# Minibinder design against a Flavobacteriaceae PrcB family protein

The target is a protease complex subunit PrcB family protein from Flavobacteriaceae.

Target sequence: MRTRILLFLLGMGLLISCNNDDNADYQSTEINFTEIGKGALFGNGQEGISQSNLTISNTTEWQNLLTQLNSVHNTTDNFIETDINFNEFTVFAIFLEVKGQGWEIGTESVIENENNISVTTVENEGINLVMTQPFSIIKIQKTEKPIILE

Starting binder sequence: MWELLYLLIAAGVSREKRYEIVREALKELYEKNGVDEDLDEIVEGFMNQGDSHPEFFEIFKKQYEARQ

Backbone model:
């Protein structure tokens, strides 16, 4: 059974190599991302961040967001990094609406398409009876394509 | 759960019926997740917090209205 799975993967690889060089047949690809941070805001709107998807392409926008994130709690203490080189990277931040059961969000995949970049998330139900605003923030290689949440 | 409590309050459901509905919803959530807690203690604390913080429901009201 595993041998047949491997054979299908090899056949798929040959198809990609041989049949998808046509300019009319753009091949969407999964691209690498780093999840800089994720978490949940206080949940009564005090950080002043609405439900939104934000593409951040410069240090000024990024520093303004970090200031908002830290306006109530030290939210960014758990971030992997906060000093981002916007000559090399673009940041995409996802803020959900306020949710009432300790929900969490994470970024699952990033797909580069011909005319955009598609971001897919996973939301996980919580069991705590708390109001929170879940968020996930990633970086990817610098892009001029619009980034959208699927 | 806060969304459920908001909807019940907005619909004019009595506090005693809200308790029953919220308790049943929490029971299902905890059974699904293997949680063994005192449901009545948690529901009572949750609904008392709702009574003490009516401003929390303005958040859900605004979100509901924005979906229109």
């Amino acid at each position: 059974m595993r041998t047949r799975i491997l054979l299908f993967l090899l056949g798929m690889g040959l198809l990609i190599s041989c049949n998808n060089d046509d300019n009319a047949d753009y091949q969407s690809t999964e691209i690498n991302f780093t999840e800089i941070g994720k978490g949940a805001l206080f949940g009564n709107g005090q950080e002043g961040i609405s439900q939104s998807n934000l593409t951040i392409s410069n240090t000024t926008e990024w520093q303004n967001l970090l200031t908002q994130l830290n306006s109530v709690h030290n939210t960014t203490d758990n971030f992997i990094e906060t000093d981002i080189n916007f000559n090399e990277f673009t940041v995409f931040a996802i803020f959900l609406e306020v949710k009432g059961q300790g929900w969490e969000i994470g970024t699952e995949s990033v797909i580069e398409n011909e005319n955009n970049i598609s971001v897919t998330t996973v939301e996980n139900e919580g069991i705590n009876l708390v109001m929170t605003q879940p968020f996930s923030i990633i970086k990817i290689q610098k892009t001029e394509k619009p980034i959208i949440l699927e | 759960m806060w969304e459920l409590l908001y909807l019940l309050i907005a619909a004019g459901v009595s506090r005693e019926k809200r308790y029953e509905i919220v308790r049943e919803a929490l029971k299902e959530l905890y059974e699904k997740n293997g949680v063994d807690e005192d449901l009545d203690e948690i529901v009572e604390g949750f609904m008392n917090q709702g009574d003490s913080h009516p401003e929390f429901f303005e958040i859900f009201k605004k979100q509901y209205e924005a979906r229109q």

All structures and effects on binding here are a prediction model's presumably reasonable guesses, and none has been measured.

## Mutant 1

The binder replacements p.Val35Ala, in a loop, and p.Phe46Ser, in helix 3, are predicted to weaken binding greatly relative to the starting design. Val35 originally grazes target Ile127, and Phe46 rests against target Leu129. The mutant cannot be placed reliably, but both side chains shrink, plausibly leaving these hydrophobic target residues less covered.

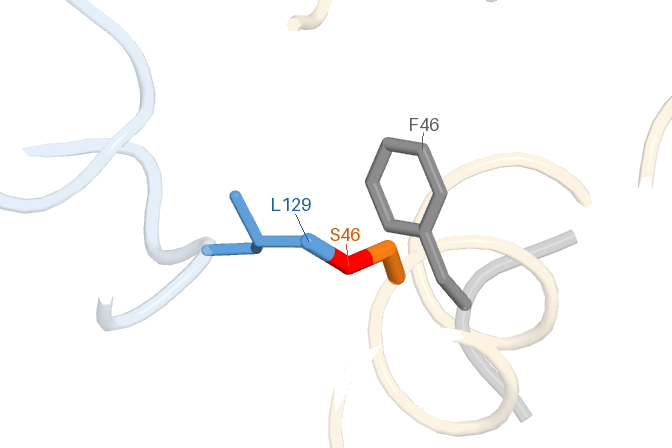
p.Phe46Ser beside target Leu129, with the old side chain gray, the new one orange and target residues blue. Each close-up shows one of several predicted models, with close polar atoms joined by dashes; the text counts only contacts that most of the models share.

## Mutant 2

With p.Tyr30Arg in helix 2 and p.Phe56Met in helix 4, the binder falls far behind the starting design in the prediction. Tyr30 lightly brushes target Ile127, while Phe56 lies against target Met131. No dependable binding mode emerges. Trading aromatic rings for flexible chains may loosen the fit at either site.

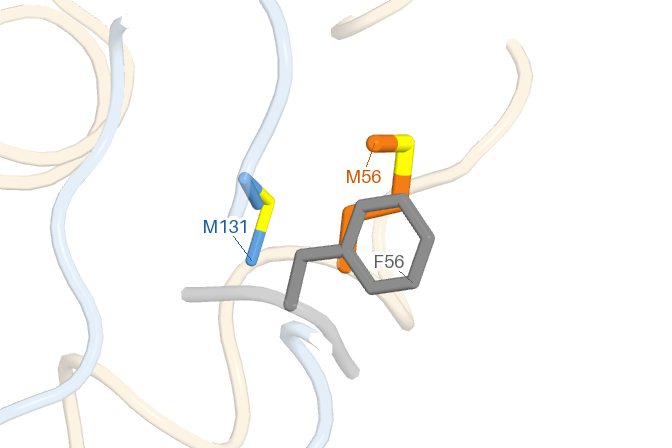
p.Phe56Met beside target Met131.

## Mutant 3

Combining p.Leu29Tyr in helix 2 with p.Ile59Arg in helix 4 is expected to reduce affinity sharply. In the starting design, still the running best, Leu29 meets target Gln101, Glu125 and Ile127, and Ile59 meets target Asn44 and Val98. The mutant's placement is uncertain; these sites may not accommodate larger, more polar side chains.

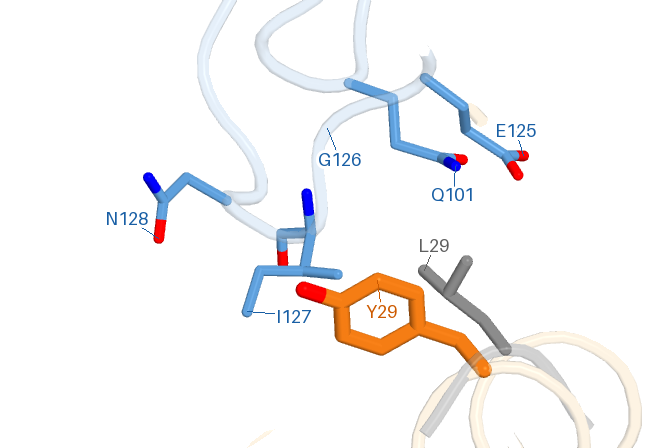
p.Leu29Tyr overlaid on the earlier pose, with target Gln101, Glu125, Gly126, Ile127 and Asn128.

## Mutant 4

The pair p.Trp2Leu, in helix 1, and p.Phe56Tyr is predicted to weaken binding severely. Binder Trp2 nestles against target Gly100 and Met131 and hydrogen-bonds to the backbone of Gly100 and Leu129. Leucine lacks its broad ring and side-chain hydrogen-bond donor, while tyrosine adds a hydroxyl to the ring that meets target Met131. Either could matter, and the model finds no trustworthy arrangement.

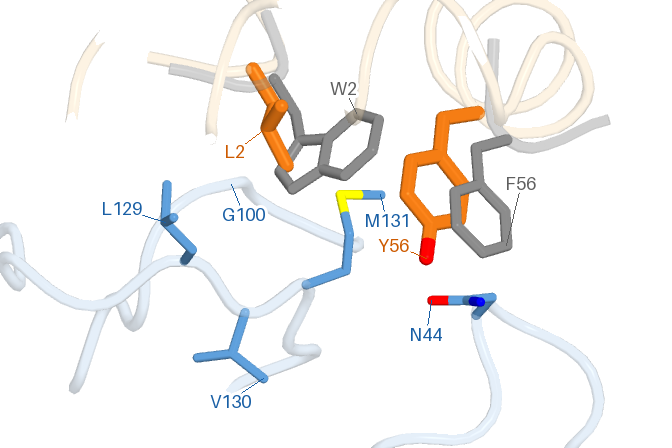
p.Trp2Leu and p.Phe56Tyr with target Asn44, Gly100, Leu129, Val130 and Met131.

## Mutant 5

Introducing p.Asn33His in helix 2 and p.Glu41Ala in helix 3 is expected to enhance affinity, and this mutant becomes the running best. Like the asparagine, His33 touches target Ile127, but it also hydrogen-bonds to target Glu125. Binder position 41 has no lasting target contact in either form. The new bond is a plausible explanation, though the replacements are not tested separately.

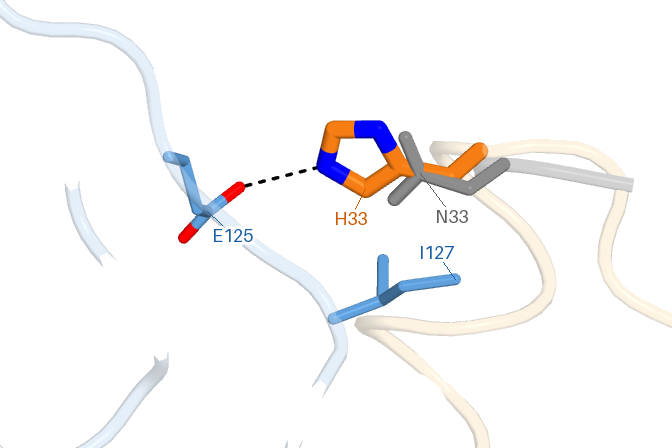
p.Asn33His with target Glu125 and Ile127.

## Mutant 6

Adding p.Glu37Ala in a loop and p.Asp51Glu in helix 3 puts the binder ahead of mutant 5 in the prediction, and both are carried forward. Neither position engages the target steadily before or after, so contacts do not explain the gain. Glutamate generally suits helices better than aspartate, making an effect on the binder's fold possible.

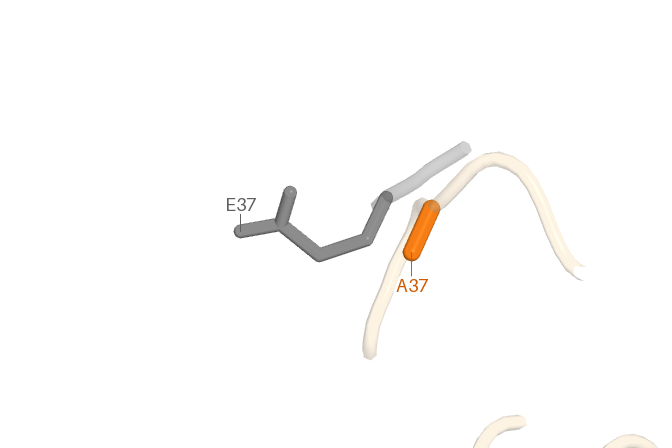
p.Glu37Ala, with no target residue close enough to draw.

## Mutant 7

Together, p.Ile9Asn in helix 1 and p.Gln63Arg in helix 4 are predicted to weaken binding relative to mutant 6. Gln63 touches target Glu97 and Val98 and hydrogen-bonds to the Val98 backbone. Arg63 keeps that bond and forms a salt bridge with Glu97, but no longer packs against Val98.

Binder Arg67 loses its own bridge to Glu97, so the arginines may be competing. Binder Phe60 also leaves target Val98 and Lys99, although binder Tyr30 gains packing and a backbone hydrogen bond at target Ile127. Position 9 stays off the interface, but asparagine could unsettle its helix.

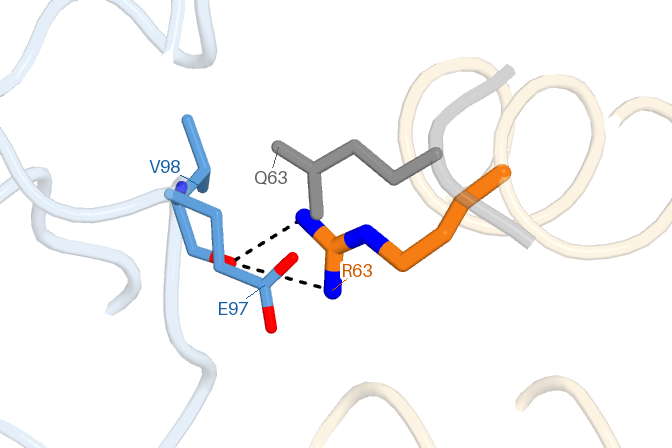
p.Gln63Arg with target Glu97 and Val98.

## Mutant 8

A steep drop in affinity is expected from p.Leu29Glu with p.Phe56Asp. In the running best, Leu29 lies against target Gln101 and Glu125, and Phe56 against target Met131. The mutant has no reliable docking position. One new negative charge could repel Glu125, and the other would be costly to bury against methionine.

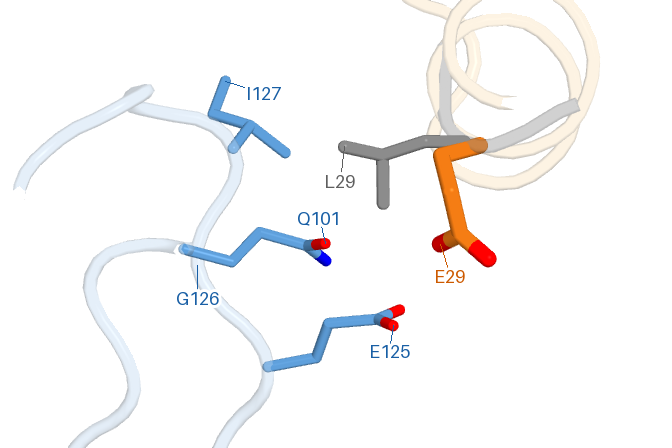
p.Leu29Glu overlaid on the earlier pose, with target Gln101, Glu125, Gly126 and Ile127.

## Mutant 9

The combination of p.Ala10Lys in helix 1 and p.Ser52Gln in helix 3 is predicted to strengthen binding, replacing mutant 6 as the running best. Neither position has a persistent target contact, before or after. Elsewhere, binder His33 now packs against target Glu125, while binder Met1 leaves target Gln101. These small shifts do not clearly account for the gain.

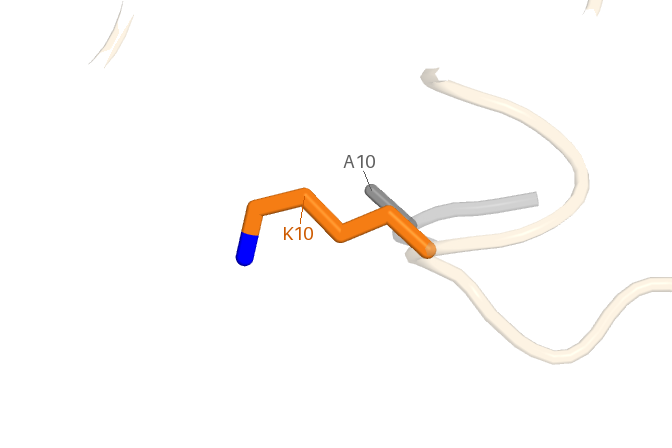
p.Ala10Lys, with no target residue close enough to draw.

## Mutant 10

Pairing the reversion p.Lys10Ala with p.Leu29Arg leaves the binder far behind mutant 9 in the prediction. Position 10 remains off the interface. Arg29 forms a salt bridge with target Glu125 but gives up leucine's contact with target Gln101, which binder Met1 now touches. Binder Lys32 and His33 both lose their hold on Glu125, suggesting that the new bridge displaces existing partners.

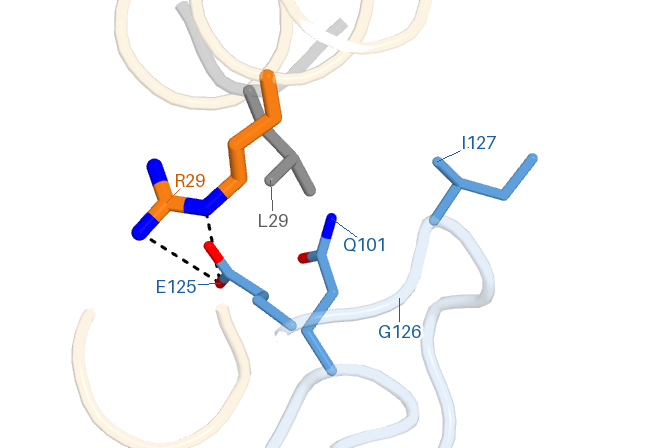
p.Leu29Arg with target Gln101, Glu125, Gly126 and Ile127.

## Mutant 11

With p.Phe46Leu and, in helix 4, p.Glu55Gln, predicted affinity is essentially unchanged, so mutant 9 remains the running best. Leu46 covers target Leu129 as phenylalanine does, and position 55 makes no steady target contact either way. Binder Tyr30 gains a hydrogen bond to the backbone of target Ile127. A sizeable hydrophobic side chain apparently suffices at position 46, even without a ring.

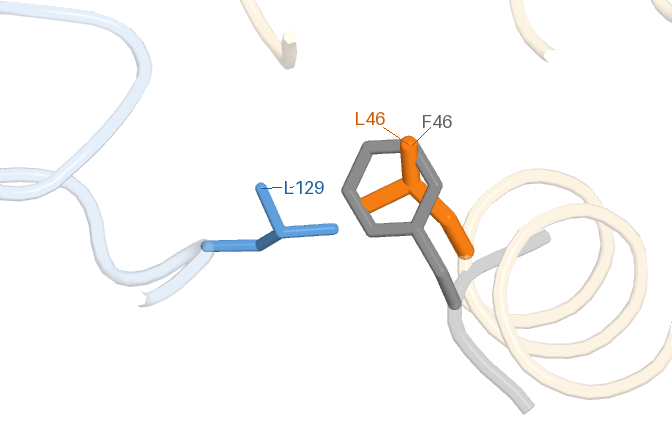
p.Phe46Leu beside target Leu129.

## Mutant 12

Making p.Phe46Tyr alongside p.Phe60Val, in helix 4, is expected to reduce affinity substantially. Binder Phe60 spans target Val98, Lys99, Gly100 and Met131, a surface probably too broad for valine. Tyrosine at position 46 would bring a polar hydroxyl near target Leu129. Neither idea can be checked, since the mutant's placement is unreliable.

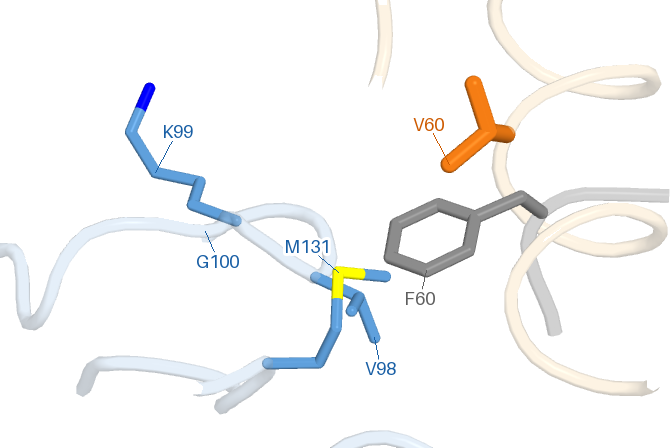
p.Phe60Val with target Val98, Lys99, Gly100 and Met131.

## Mutant 13

The mutant carrying p.His33Met and p.Ile59Gln comes out far behind in the prediction. Methionine cannot reproduce the hydrogen bond from His33 to target Glu125. Glutamine puts a polar group where Ile59 fits against target Asn44, Gly45 and Val98. Either might contribute, but no convincing complex is modelled.

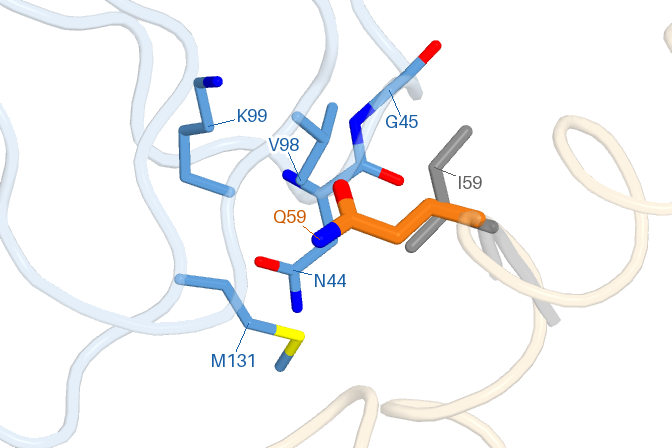
p.Ile59Gln overlaid on the earlier pose, with target Asn44, Gly45, Val98, Lys99 and Met131.

## Mutant 14

Binding is predicted to weaken greatly with p.Val35Asp and p.Phe56Gln. In the running best, Val35 sits against target Ile127 and Phe56 against target Met131. Both hydrophobic partners become polar, which likely makes them harder to bury. The model cannot settle on how this mutant binds.

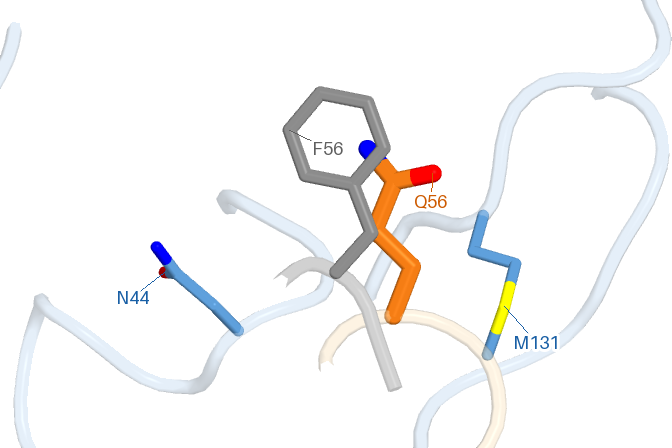
p.Phe56Gln with target Asn44 and Met131.

## Mutant 15

The replacements p.Met1Thr, at the binder's N-terminus, and p.Phe56Asn are expected to reduce affinity markedly. Met1 touches target Leu129 and shares a backbone hydrogen bond with target Gly100, whereas Thr1 meets only target Gln101. Asn56 still reaches target Met131 and adds a hydrogen bond to target Asn44, while binder His33 stops packing against target Glu125. The added bond seemingly cannot offset the losses.

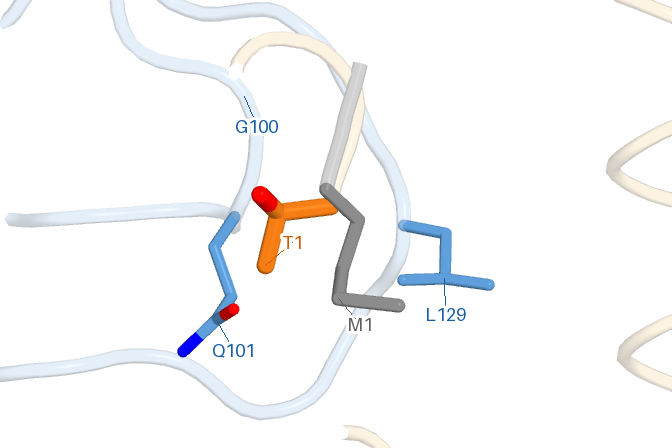
p.Met1Thr with target Gly100, Gln101 and Leu129.

## Mutant 16

Swapping side chains through p.Leu29Phe and p.Phe60Leu puts the binder far behind in the prediction. Phe29 keeps target Glu125 and trades Gln101 for Ile127, while binder Lys32 and His33 lose their bonds to Glu125, perhaps through crowding. Leu60 retains target Met131 but misses Val98, Lys99 and Gly100. Binder Glu3 gains a hydrogen bond to the backbone of target Gly100. Both replacements are hydrophobic, so shape appears to matter too.

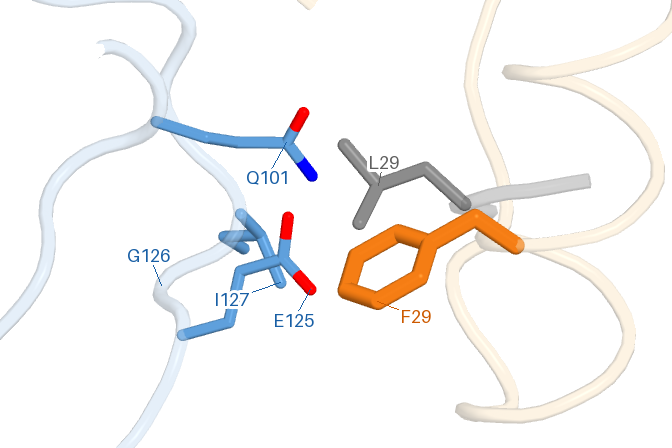
p.Leu29Phe with target Gln101, Glu125, Gly126 and Ile127.

## Mutant 17

Taken together, p.Phe46Asn and p.Phe56Leu are predicted to weaken binding severely. They remove the rings facing target Leu129 and Met131, and the resulting pose is uncertain. Asparagine is probably too small and polar for position 46. Leucine is tolerated there in mutant 11, but that need not hold at position 56.

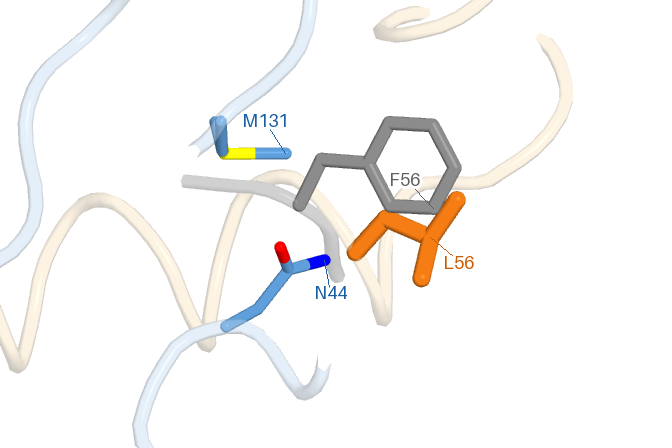
p.Phe56Leu overlaid on the earlier pose, with target Asn44 and Met131.

## Mutant 18

A large loss of affinity is expected for p.Lys32Arg, in helix 2, with p.Phe60His. Arg32 preserves lysine's salt bridge to target Glu125. His60 keeps only target Met131, losing Val98, Lys99 and Gly100, as leucine does. Binder Trp2 also loses its backbone hydrogen bond with target Gly100, and binder Leu26 leaves target Leu129. The smaller, more polar ring may fill its site poorly, though its effect is not isolated.

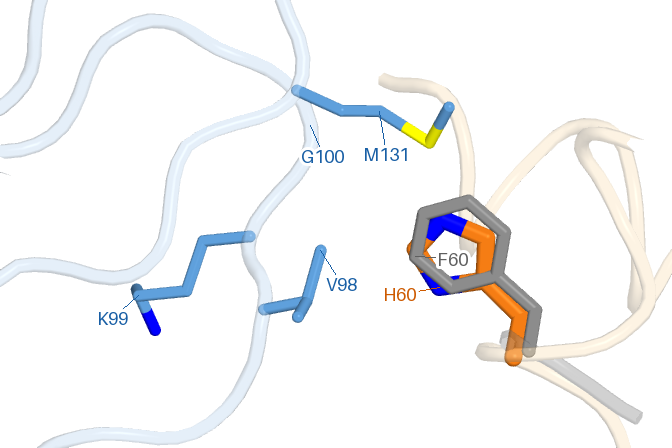
p.Phe60His with target Val98, Lys99, Gly100 and Met131.

## Mutant 19

With p.Trp2Met and, in helix 4, p.Arg67His, the binder comes out far behind the running best in the prediction. Met2 still touches target Met131 but lacks tryptophan's interactions with Gly100 and the Leu129 backbone. His67 offers target Glu97 a hydrogen bond in place of a salt bridge.

Binder His33, Ile59 and Phe60 lose packing against target Glu125, Gly45 and Gly100, respectively. Binder Met1 gains contact with target Gln101 and binder Tyr30 bonds to the backbone of target Ile127, apparently without making up the difference.

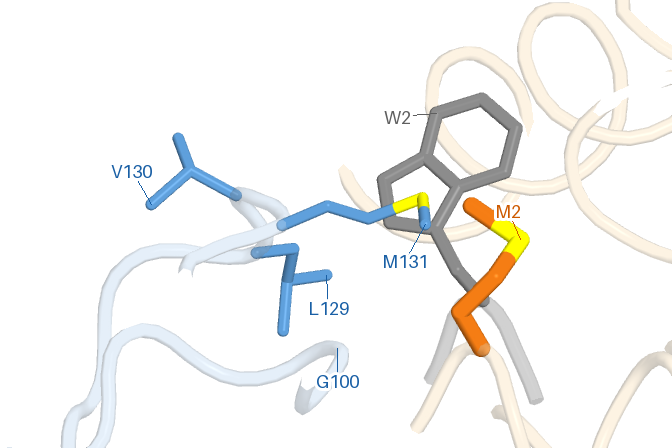
p.Trp2Met with target Gly100, Leu129, Val130 and Met131.

## The final design

Mutant 9 is the best overall, carrying p.Ala10Lys, p.Asn33His, p.Glu37Ala, p.Glu41Ala, p.Asp51Glu and p.Ser52Gln. It is predicted to bind far more strongly than the starting design, with a confidently modelled interface.

Final binder sequence: MWELLYLLIKAGVSREKRYEIVREALKELYEKHGVDADLDAIVEGFMNQGEQHPEFFEIFKKQYEARQ

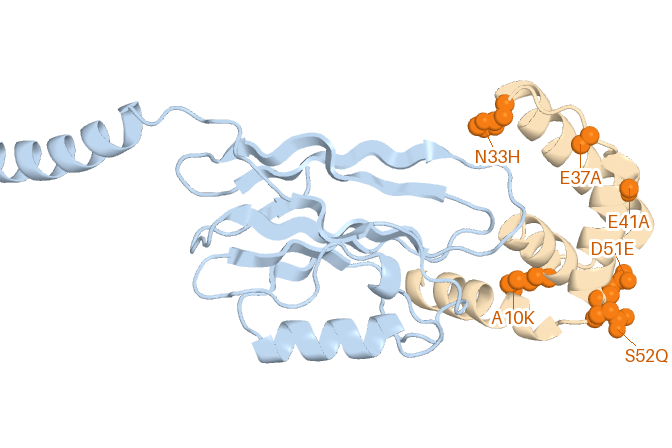
The final complex, with the target pale blue, the binder pale orange and side chains that differ from the start as orange spheres.

## What the target wants

The predictions favor a closely fitted hydrophobic cover over the target's loops. On the binder, this means tryptophan at position 2 for target Gly100, Met131 and the Leu129 backbone, phenylalanine at 56 for Met131, and phenylalanine at 60 for Val98 through Gly100 and Met131. Target Leu129 takes phenylalanine or leucine at binder position 46, supported by binder Met1 and Leu26. Binder positions 29, 35 and 59 favor their original leucine, valine and isoleucine.

Polar partners complete the modelled interface: binder Lys32 and His33 for target Glu125, binder Arg67 for target Glu97, and binder Gln63 for the backbone of target Val98. The retained replacements other than His33 lie off the interface, so such positions are worth exploring too.

The predictions disfavor shrinking the main aromatic side chains, making hydrophobic contacts polar, enlarging Leu29, and adding arginines beside glutamates that already have partners. Because every mutant pairs replacements, these preferences are inferences, best supported where a pattern recurs, as at binder positions 29, 56 and 60.